# Minibinder design against a bacterial ABC transporter domain-containing protein

The target is a bacterial ABC transporter domain-containing protein.

Target sequence: MKPVLMCRDVIVDFDGFRALQGVDLTVYPHEVRFLIGPNGAGKTTLLDVICGRTRATDGRVMFFSHDITKQPEYEIVQMGIARKFQSPSIFPFLTVWENMELAIRQDRRLRSVLRAKRTEKEEEIMAAQLERMGLLDERHRLAGTLSHGQKQWLEIGMQLIQRPQLLLLDEPIAGMSAAERERTGEWLHEIAEHCAVIIVEHDMDFVRRYSKQVTVMHEGKVLCEGSIDEVQQNEQVIDVYLGRRKNACYVSGM

Starting binder sequence: MSNNVKITPLPNSKFDPENPEYVAVDFIVESPRFGLLAVFRFKEGDKFRQVISNKNGEVLVERELTKEQVKEHVEMVFKIYREQNQ

Here is the predicted structure of the unmutated complex.
Amino acid sequence: MKPVLMCRDVIVDFDGFRALQGVDLTVYPHEVRFLIGPNGAGKTTLLDVICGRTRATDGRVMFFSHDITKQPEYEIVQMGIARKFQSPSIFPFLTVWENMELAIRQDRRLRSVLRAKRTEKEEEIMAAQLERMGLLDERHRLAGTLSHGQKQWLEIGMQLIQRPQLLLLDEPIAGMSAAERERTGEWLHEIAEHCAVIIVEHDMDFVRRYSKQVTVMHEGKVLCEGSIDEVQQNEQVIDVYLGRRKNACYVSGM
Amino acid sequence: MSNNVKITPLPNSKFDPENPEYVAVDFIVESPRFGLLAVFRFKEGDKFRQVISNKNGEVLVERELTKEQVKEHVEMVFKIYREQNQ
């Protein structure tokens, strides 16, 4: 199977501090890859490199057969890599519907196909996406009045309507209720039917319940990859969490 | 939780949530995903037309607003602007 994403020996140096110290990562079609590790492990920096927000100091990033290492963020988005950041990037002063309108009309591929029947076809696509997210009844509300979990869902929906091939999710369940987290976990599998997903999370109950393949990062490097069970039995991973226990009151479920 | 969009009022714009007839209250919003967008509001009789354009002048979103809807939108814009400047 041909990979969607391949990172080879990726290094990021910020004025002598190496936030990434030679990262290898390969992600396949329809995969949900959980990226875990302590704060400062380089997880967000790696997502920033993949989406073109941060330029790698060295190494290579391949998206299918294309070298995207030096491509700007806007071109990478057009190639089919979408990013949801930790903080929402929705337009709170616009309605849910208007946020979706912005998203669907920014997709140049969709605009060229739908030109003759734009409004009617766009409304069908937007309504269907909002229905899948449980936000259709909320479509006329200002997005700023949504709950935190609903805002995260809206932002993800705005990305999905552009039909990405790779979706990068940075702590999407932060601040969600238990019910919202469960619903999000179930949606990851539906999303994966159409694109690959890399998801950064810290909630180990969520990771255990919804992950199949996990990559553990520490100090800008990949420690190991495998199922959550294999990762939790890895001695290097255990040492990282044992050291955290000794040095801080850390209540992680890991 | 703060939002990643950033509002910059155009020159001579006023942000007064108690005066929803700010037809000329125009601003630039910067989005990590969409880049720079311009938001304009025009008074059309007793109603308002809100237009959102990209940097090339292409209209992406257009909506008719009542005075009450303008007030609601302006109050949200002002909330965001205050939060980003703290």

All structures and binding effects described here are computed predictions, not measurements.

## The binder's sheet and helix

The first design combines N3M, F27S, R63W and H73I, and it scores far below the starting binder. The model finds no reliable bound arrangement for it. In the starting binder, N3 and H73 hydrogen-bond to the target's backbone at I90 and F93, F27 rests against the target's F93, and R63 forms a salt bridge with its E98. None of the replacements preserves that chemistry, but their effects cannot be separated.

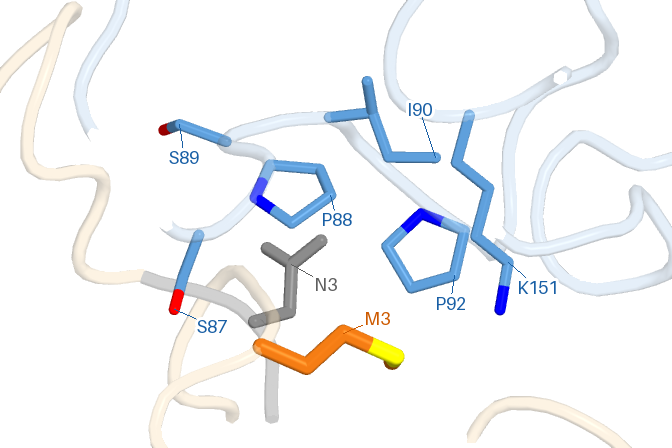
N3M near the target's P88, I90 and P92, with the old side chain in gray, the new one in orange and target residues in blue. The close-ups each come from a single predicted structure, whose polar contacts are dashed; the description keeps to bonds found in a majority of the models.

With F34L alone, computed binding goes down sharply, and again the binder cannot be placed with confidence. F34, on the third strand, sits among the target's F91, L102, A103, Q106 and M158. Leucine is also nonpolar but smaller, and with these binder neighbors it may leave the site underfilled.

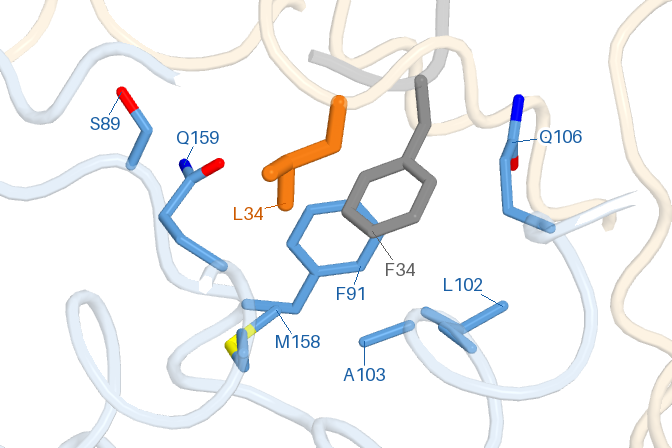
F34L laid onto the earlier design's pose, among the target's F91, L102, A103, Q106 and M158.

I80V, in the binder's helix, comes out ahead in the prediction and is carried forward. Valine is one carbon smaller and touches the target's P92 just as isoleucine does. Elsewhere, binder N3 loses its packing with the target's I90, and binder M76 with its L142. The contacts do not explain the gain.

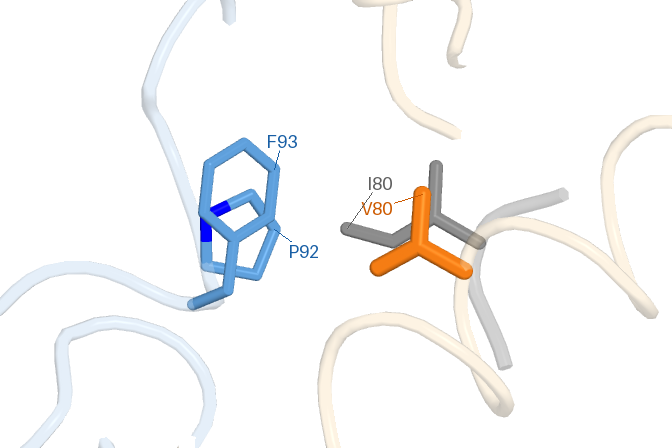
I80V beside the target's P92 and F93.

Adding N3S, A24E, R33M and F34L gives a design that is expected to be a stronger binder, and it becomes the best design so far. S3 keeps the hydrogen bond to the target's I90 backbone and adds one to P88, while E24 has no lasting contact. Where R33 touches only the target's Q159, the flexible, uncharged M33 lies across S89, E155, M158 and Q159. L34 retains the contacts of F34 except M158, and its backbone hydrogen-bonds to Q106. No single mutation can take the credit, but M33 may cover what the smaller leucine vacates, which would explain why F34L fares differently here.

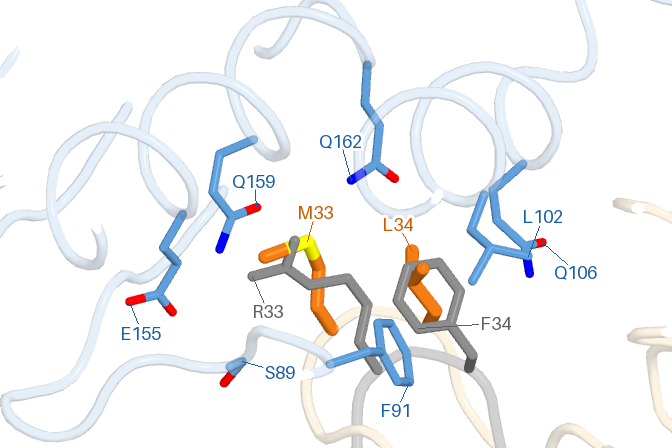
F34L and R33M with the target's S89, F91, L102, Q106, E155 and Q159.

## Around the target's F91 and F93

I7R is computed to be highly unfavorable compared with the best design so far, and no dependable complex emerges. I7, on the first strand, packs against the target's F93 alongside binder F27 and V29. Arginine probably disrupts this cluster by bringing a charge to a place where it has no partner.

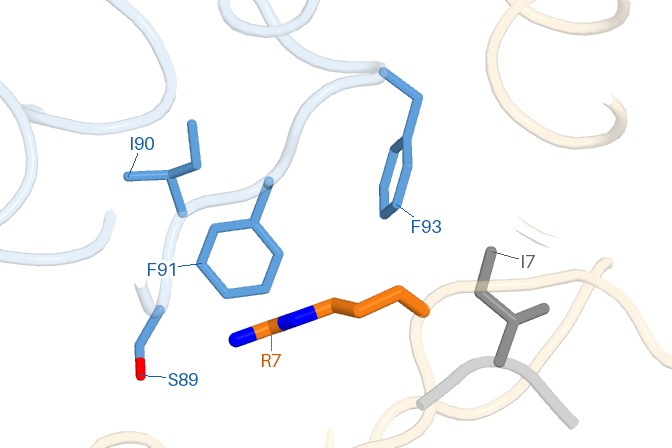
I7R laid onto the earlier design's pose, near the target's S89, I90, F91 and F93.

The next design, L34R, also scores far below the best design so far. Arginine still reaches the target's F91, A103 and Q106, but contact with L102 and the backbone hydrogen bond to Q106 disappear. Binder I52 loses L102 as well. A new hydrogen bond from binder Q50 to the target's E98 does not compensate, which suggests that this largely nonpolar site is a poor home for a charge.

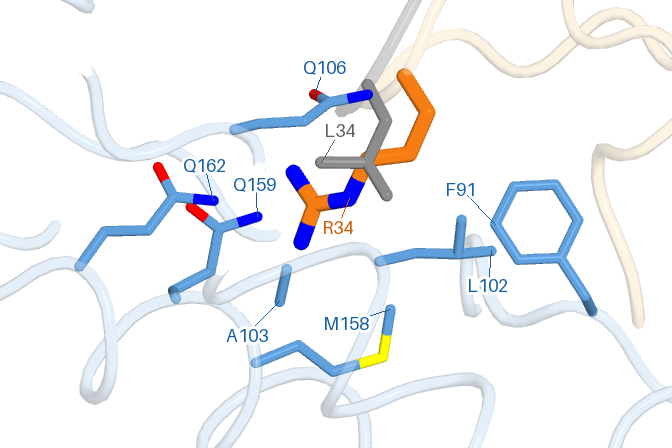
L34R among the target's F91, L102, A103, Q106 and M158.

Computed binding falls steeply with M76R. From the helix, M76 covers the target's P92, F93 and G144, whereas arginine touches only L142. Binder F27, L34 and L37 also lose contacts with the target's F93, A103 and L102, respectively, although binder R63 gains a salt bridge with E101. Methionine's uncharged chain seems to seat the helix in a way that supports packing across the interface.

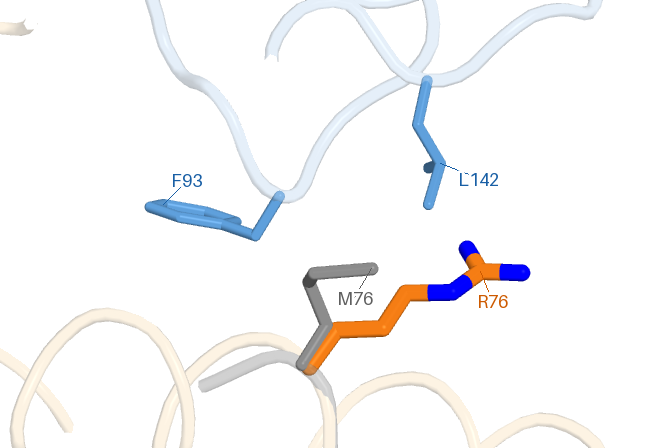
M76R near the target's F93 and L142, with the old binder laid onto the new pose.

## The N-terminal loop and the helix face

N4A, V5F, Q50M and E72Q together come out behind in the prediction. F5 extends valine's contact with the target's F91 to P92 and F93, M50 settles against L94 and E98, and Q72 only grazes L142. However, alanine loses the hydrogen bonds that N4 makes with the target's S87, P88 and S89, and binder S3 lets go of P88, I90 and P92. The extra nonpolar contact apparently does not pay for the lost polar network.

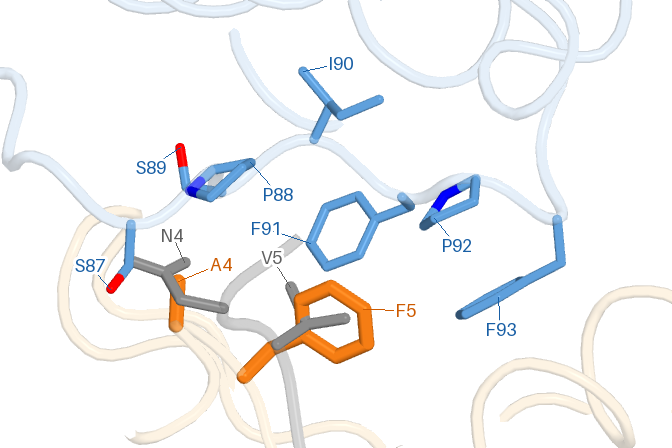
V5F and N4A along the target's S87 to F93 loop.

The design with V5I, I52Q, H73S and M76R is expected to be a much weaker binder than the best design so far. It sits differently on the target. I5 still meets the target's F91, but Q52 gives up most of isoleucine's packing with L94 and L102. S73 makes no stable contact, and R76 takes over histidine's hydrogen bond to the F93 backbone while losing P92 and G144. M76R is costly alone, so it is a likely contributor.

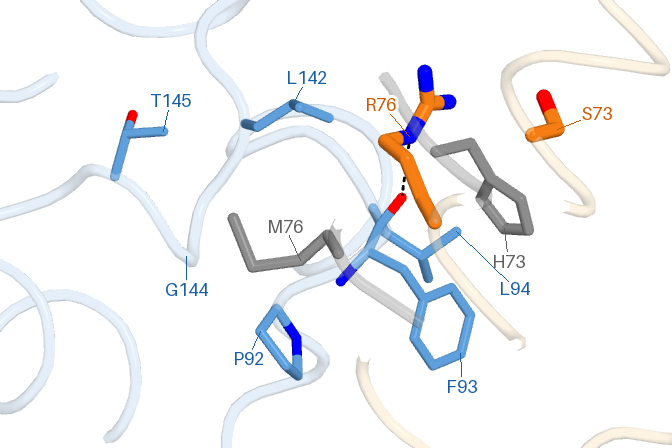
M76R and H73S near the target's P92, F93, L94, L142 and G144.

Combining I7V, P32A, L37E and M76L sends computed binding far down and leaves the binder's position uncertain. P32 only brushes the target's S89, and the mutations at 7 and 76 stay nonpolar, though they alter side chains that meet the target's F93. L37E is the most suspect on chemical grounds, since it puts an acid where leucine lies against the target's F91 and L102. This design does not isolate it.

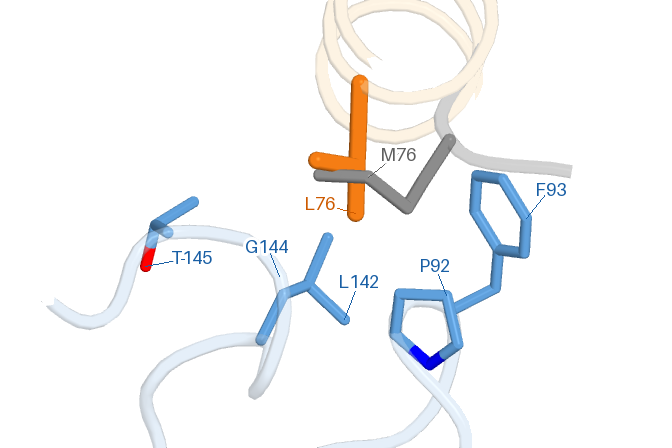
M76L beside the target's P92, F93, L142 and G144.

V61R, H73V, M76V and V80I are computed to be very unfavorable as a set, with no credible bound pose. V61R adds a charge where valine touches the target's E101 and L102. Valine at 73 has no side-chain group to hydrogen-bond with the F93 backbone, and at 76 it has less reach than methionine. V80I undoes the earlier gain next to the target's P92. Any of these could contribute.

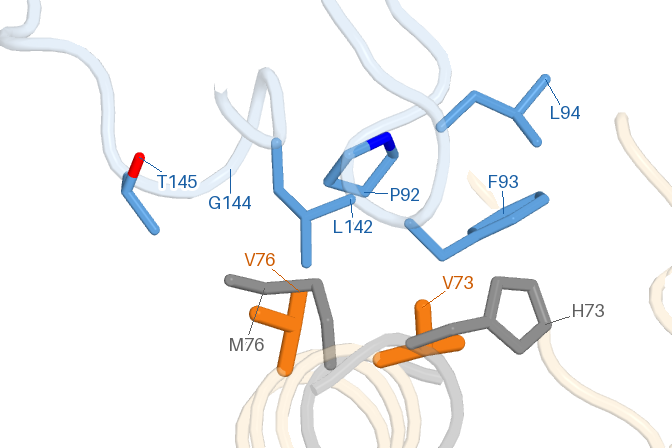
M76V and H73V near the target's P92, F93, L94, L142 and G144.

## The rim of the interface

A design carrying N4D, P32I, V61I and M76F scores far below the best design so far, and the binder moves on the target. D4 trades most of asparagine's network for a salt bridge with the target's R53, which also brings it near the like-charged E73. I32 packs against the target's E73 and Y74, I61 exchanges E101 for E98, and F76 keeps P92 and F93 but not G144. Binder S3 loses its hold on P88, I90 and P92. The new contacts seem a poor substitute for the original pairing of the loops.

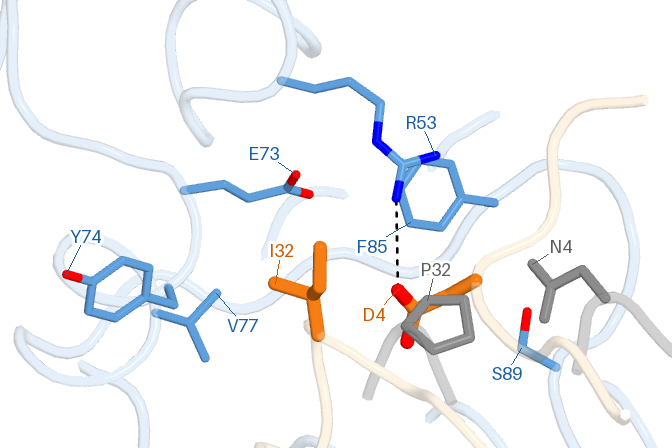
N4D and P32I near the target's R53, E73, Y74, F85 and S89, with the old binder laid onto the new pose.

S31K, L37R, E58V and L60M finish far behind in the prediction, again with a displaced binder. K31 gains a hydrogen bond to the target's S89 backbone, and M60 keeps leucine's contacts while adding packing with R105. Against that, R37 abandons the target's F91 and L102, V58 cannot form the salt bridge of E58 with R111, and binder S3 loses its loop contacts. This is further indirect evidence against a charge at 37.

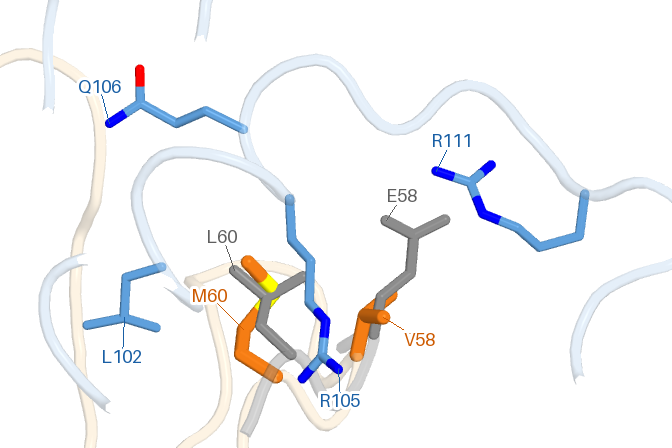
L60M and E58V with the target's L102, R105, Q106 and R111.

## The binder loops near the target's S89

V5I on its own is expected to give a weaker binder than the best design so far. Isoleucine reaches the target's P92 and F93 as well as F91, yet binder S3 loses its hydrogen bond to the P88 backbone. The same bond is missing in the earlier designs with I5 or F5, so extra bulk here may nudge the loop out of alignment.

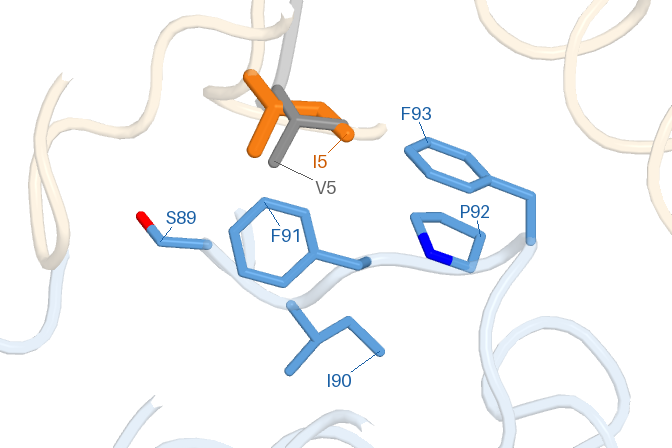
V5I beside the target's S89, I90, F91, P92 and F93.

Restoring arginine with M33R makes computed binding drop sharply, and the model no longer settles on a complex. The mutation removes the methionine that spans the target's S89, E155, M158 and Q159. Arginine is tolerated next to F34 in the starting binder, but both designs that pair it with L34 lack a reliable pose. This supports the idea that L34 depends on M33.

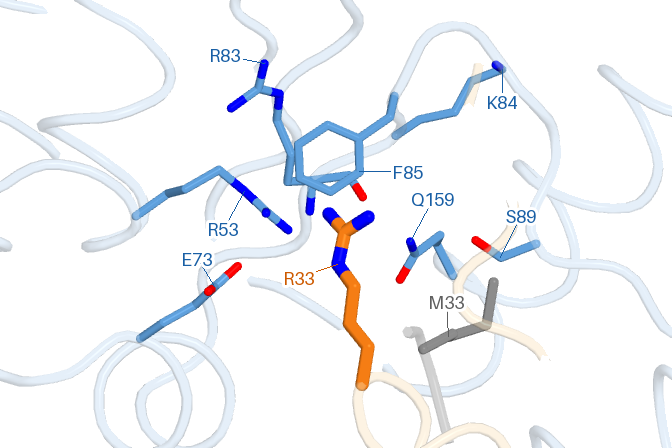
M33R laid onto the earlier design's pose, near the target's R53, F85, S89 and Q159.

Together, S3W, P32H, M33Q and H73F score far below the best design so far. W3 touches the target's P92 and K151 but lacks serine's hydrogen bonds, and H32 makes only glancing contact. Q33 hydrogen-bonds to Q159 while giving up S89, E155 and M158. F73 stays against the target's F93 without histidine's bond to its backbone. Several specific interactions vanish at once, so the cost cannot be assigned to one mutation.

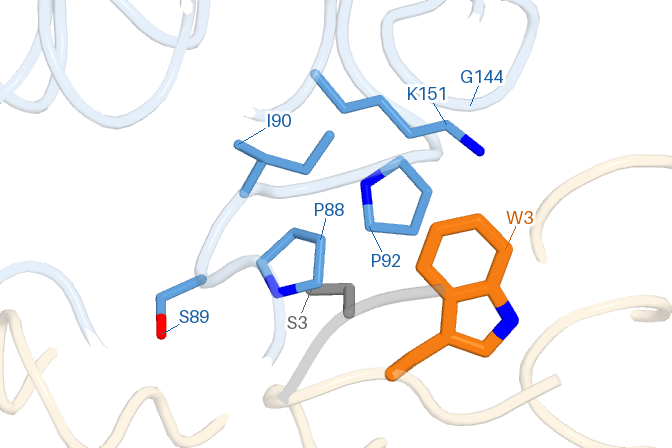
S3W near the target's P88, S89, I90, P92 and K151.

The combination of S2F, V5Y, P32N and M33L is computed to be strongly unfavorable. F2 picks up the target's P92, Y5 moves from F91 to P92 and F93, and N32 has no persistent contact. L33 only skims the surface that methionine covers, suggesting that being nonpolar is not enough here. Binder S3 also loses its hydrogen bond to the target's I90, consistent with crowding by the larger neighbors.

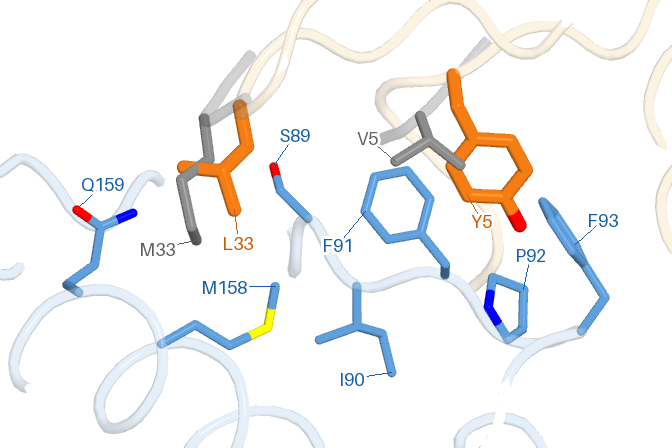
M33L and V5Y with the target's S89, F91, P92, F93, M158 and Q159.

## The resulting complex

The best design overall carries N3S, A24E, R33M, F34L and I80V. It is expected to be a much stronger binder than the starting design, and its interface is modelled with confidence.

Final binder sequence: MSSNVKITPLPNSKFDPENPEYVEVDFIVESPMLGLLAVFRFKEGDKFRQVISNKNGEVLVERELTKEQVKEHVEMVFKVYREQNQ

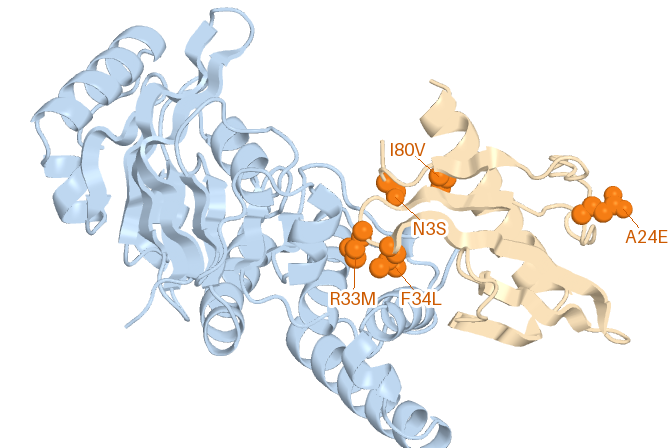
The whole final complex, with the target in pale blue, the binder in pale orange and side chains that differ from the start as orange spheres.

## What this target wants

The predictions favor a nonpolar surface around the target's F91, P92, F93 and L102. Binder I7, F27, V29, M76 and V77 surround F93, while L34 and L37 bridge F91 and L102. Valine is preferred to isoleucine at both 5 and 80. Methionine at 33 and leucine at 34 are best treated as a pair.

Around that core, the favored design uses polar side chains. Binder S3, N4 and H73 hydrogen-bond to the target's loop from S87 to F93, and binder E58 and R63 pair with the target's R111 and E98. These positions change only in combinations, so their individual value is less certain.

The predictions argue against arginine at binder positions 7, 34 and 76, or at 33 beside L34, and less directly against either charge at 37. They also disfavor added bulk in the N-terminal loop, where extra packing repeatedly comes with lost hydrogen bonds to the target's backbone.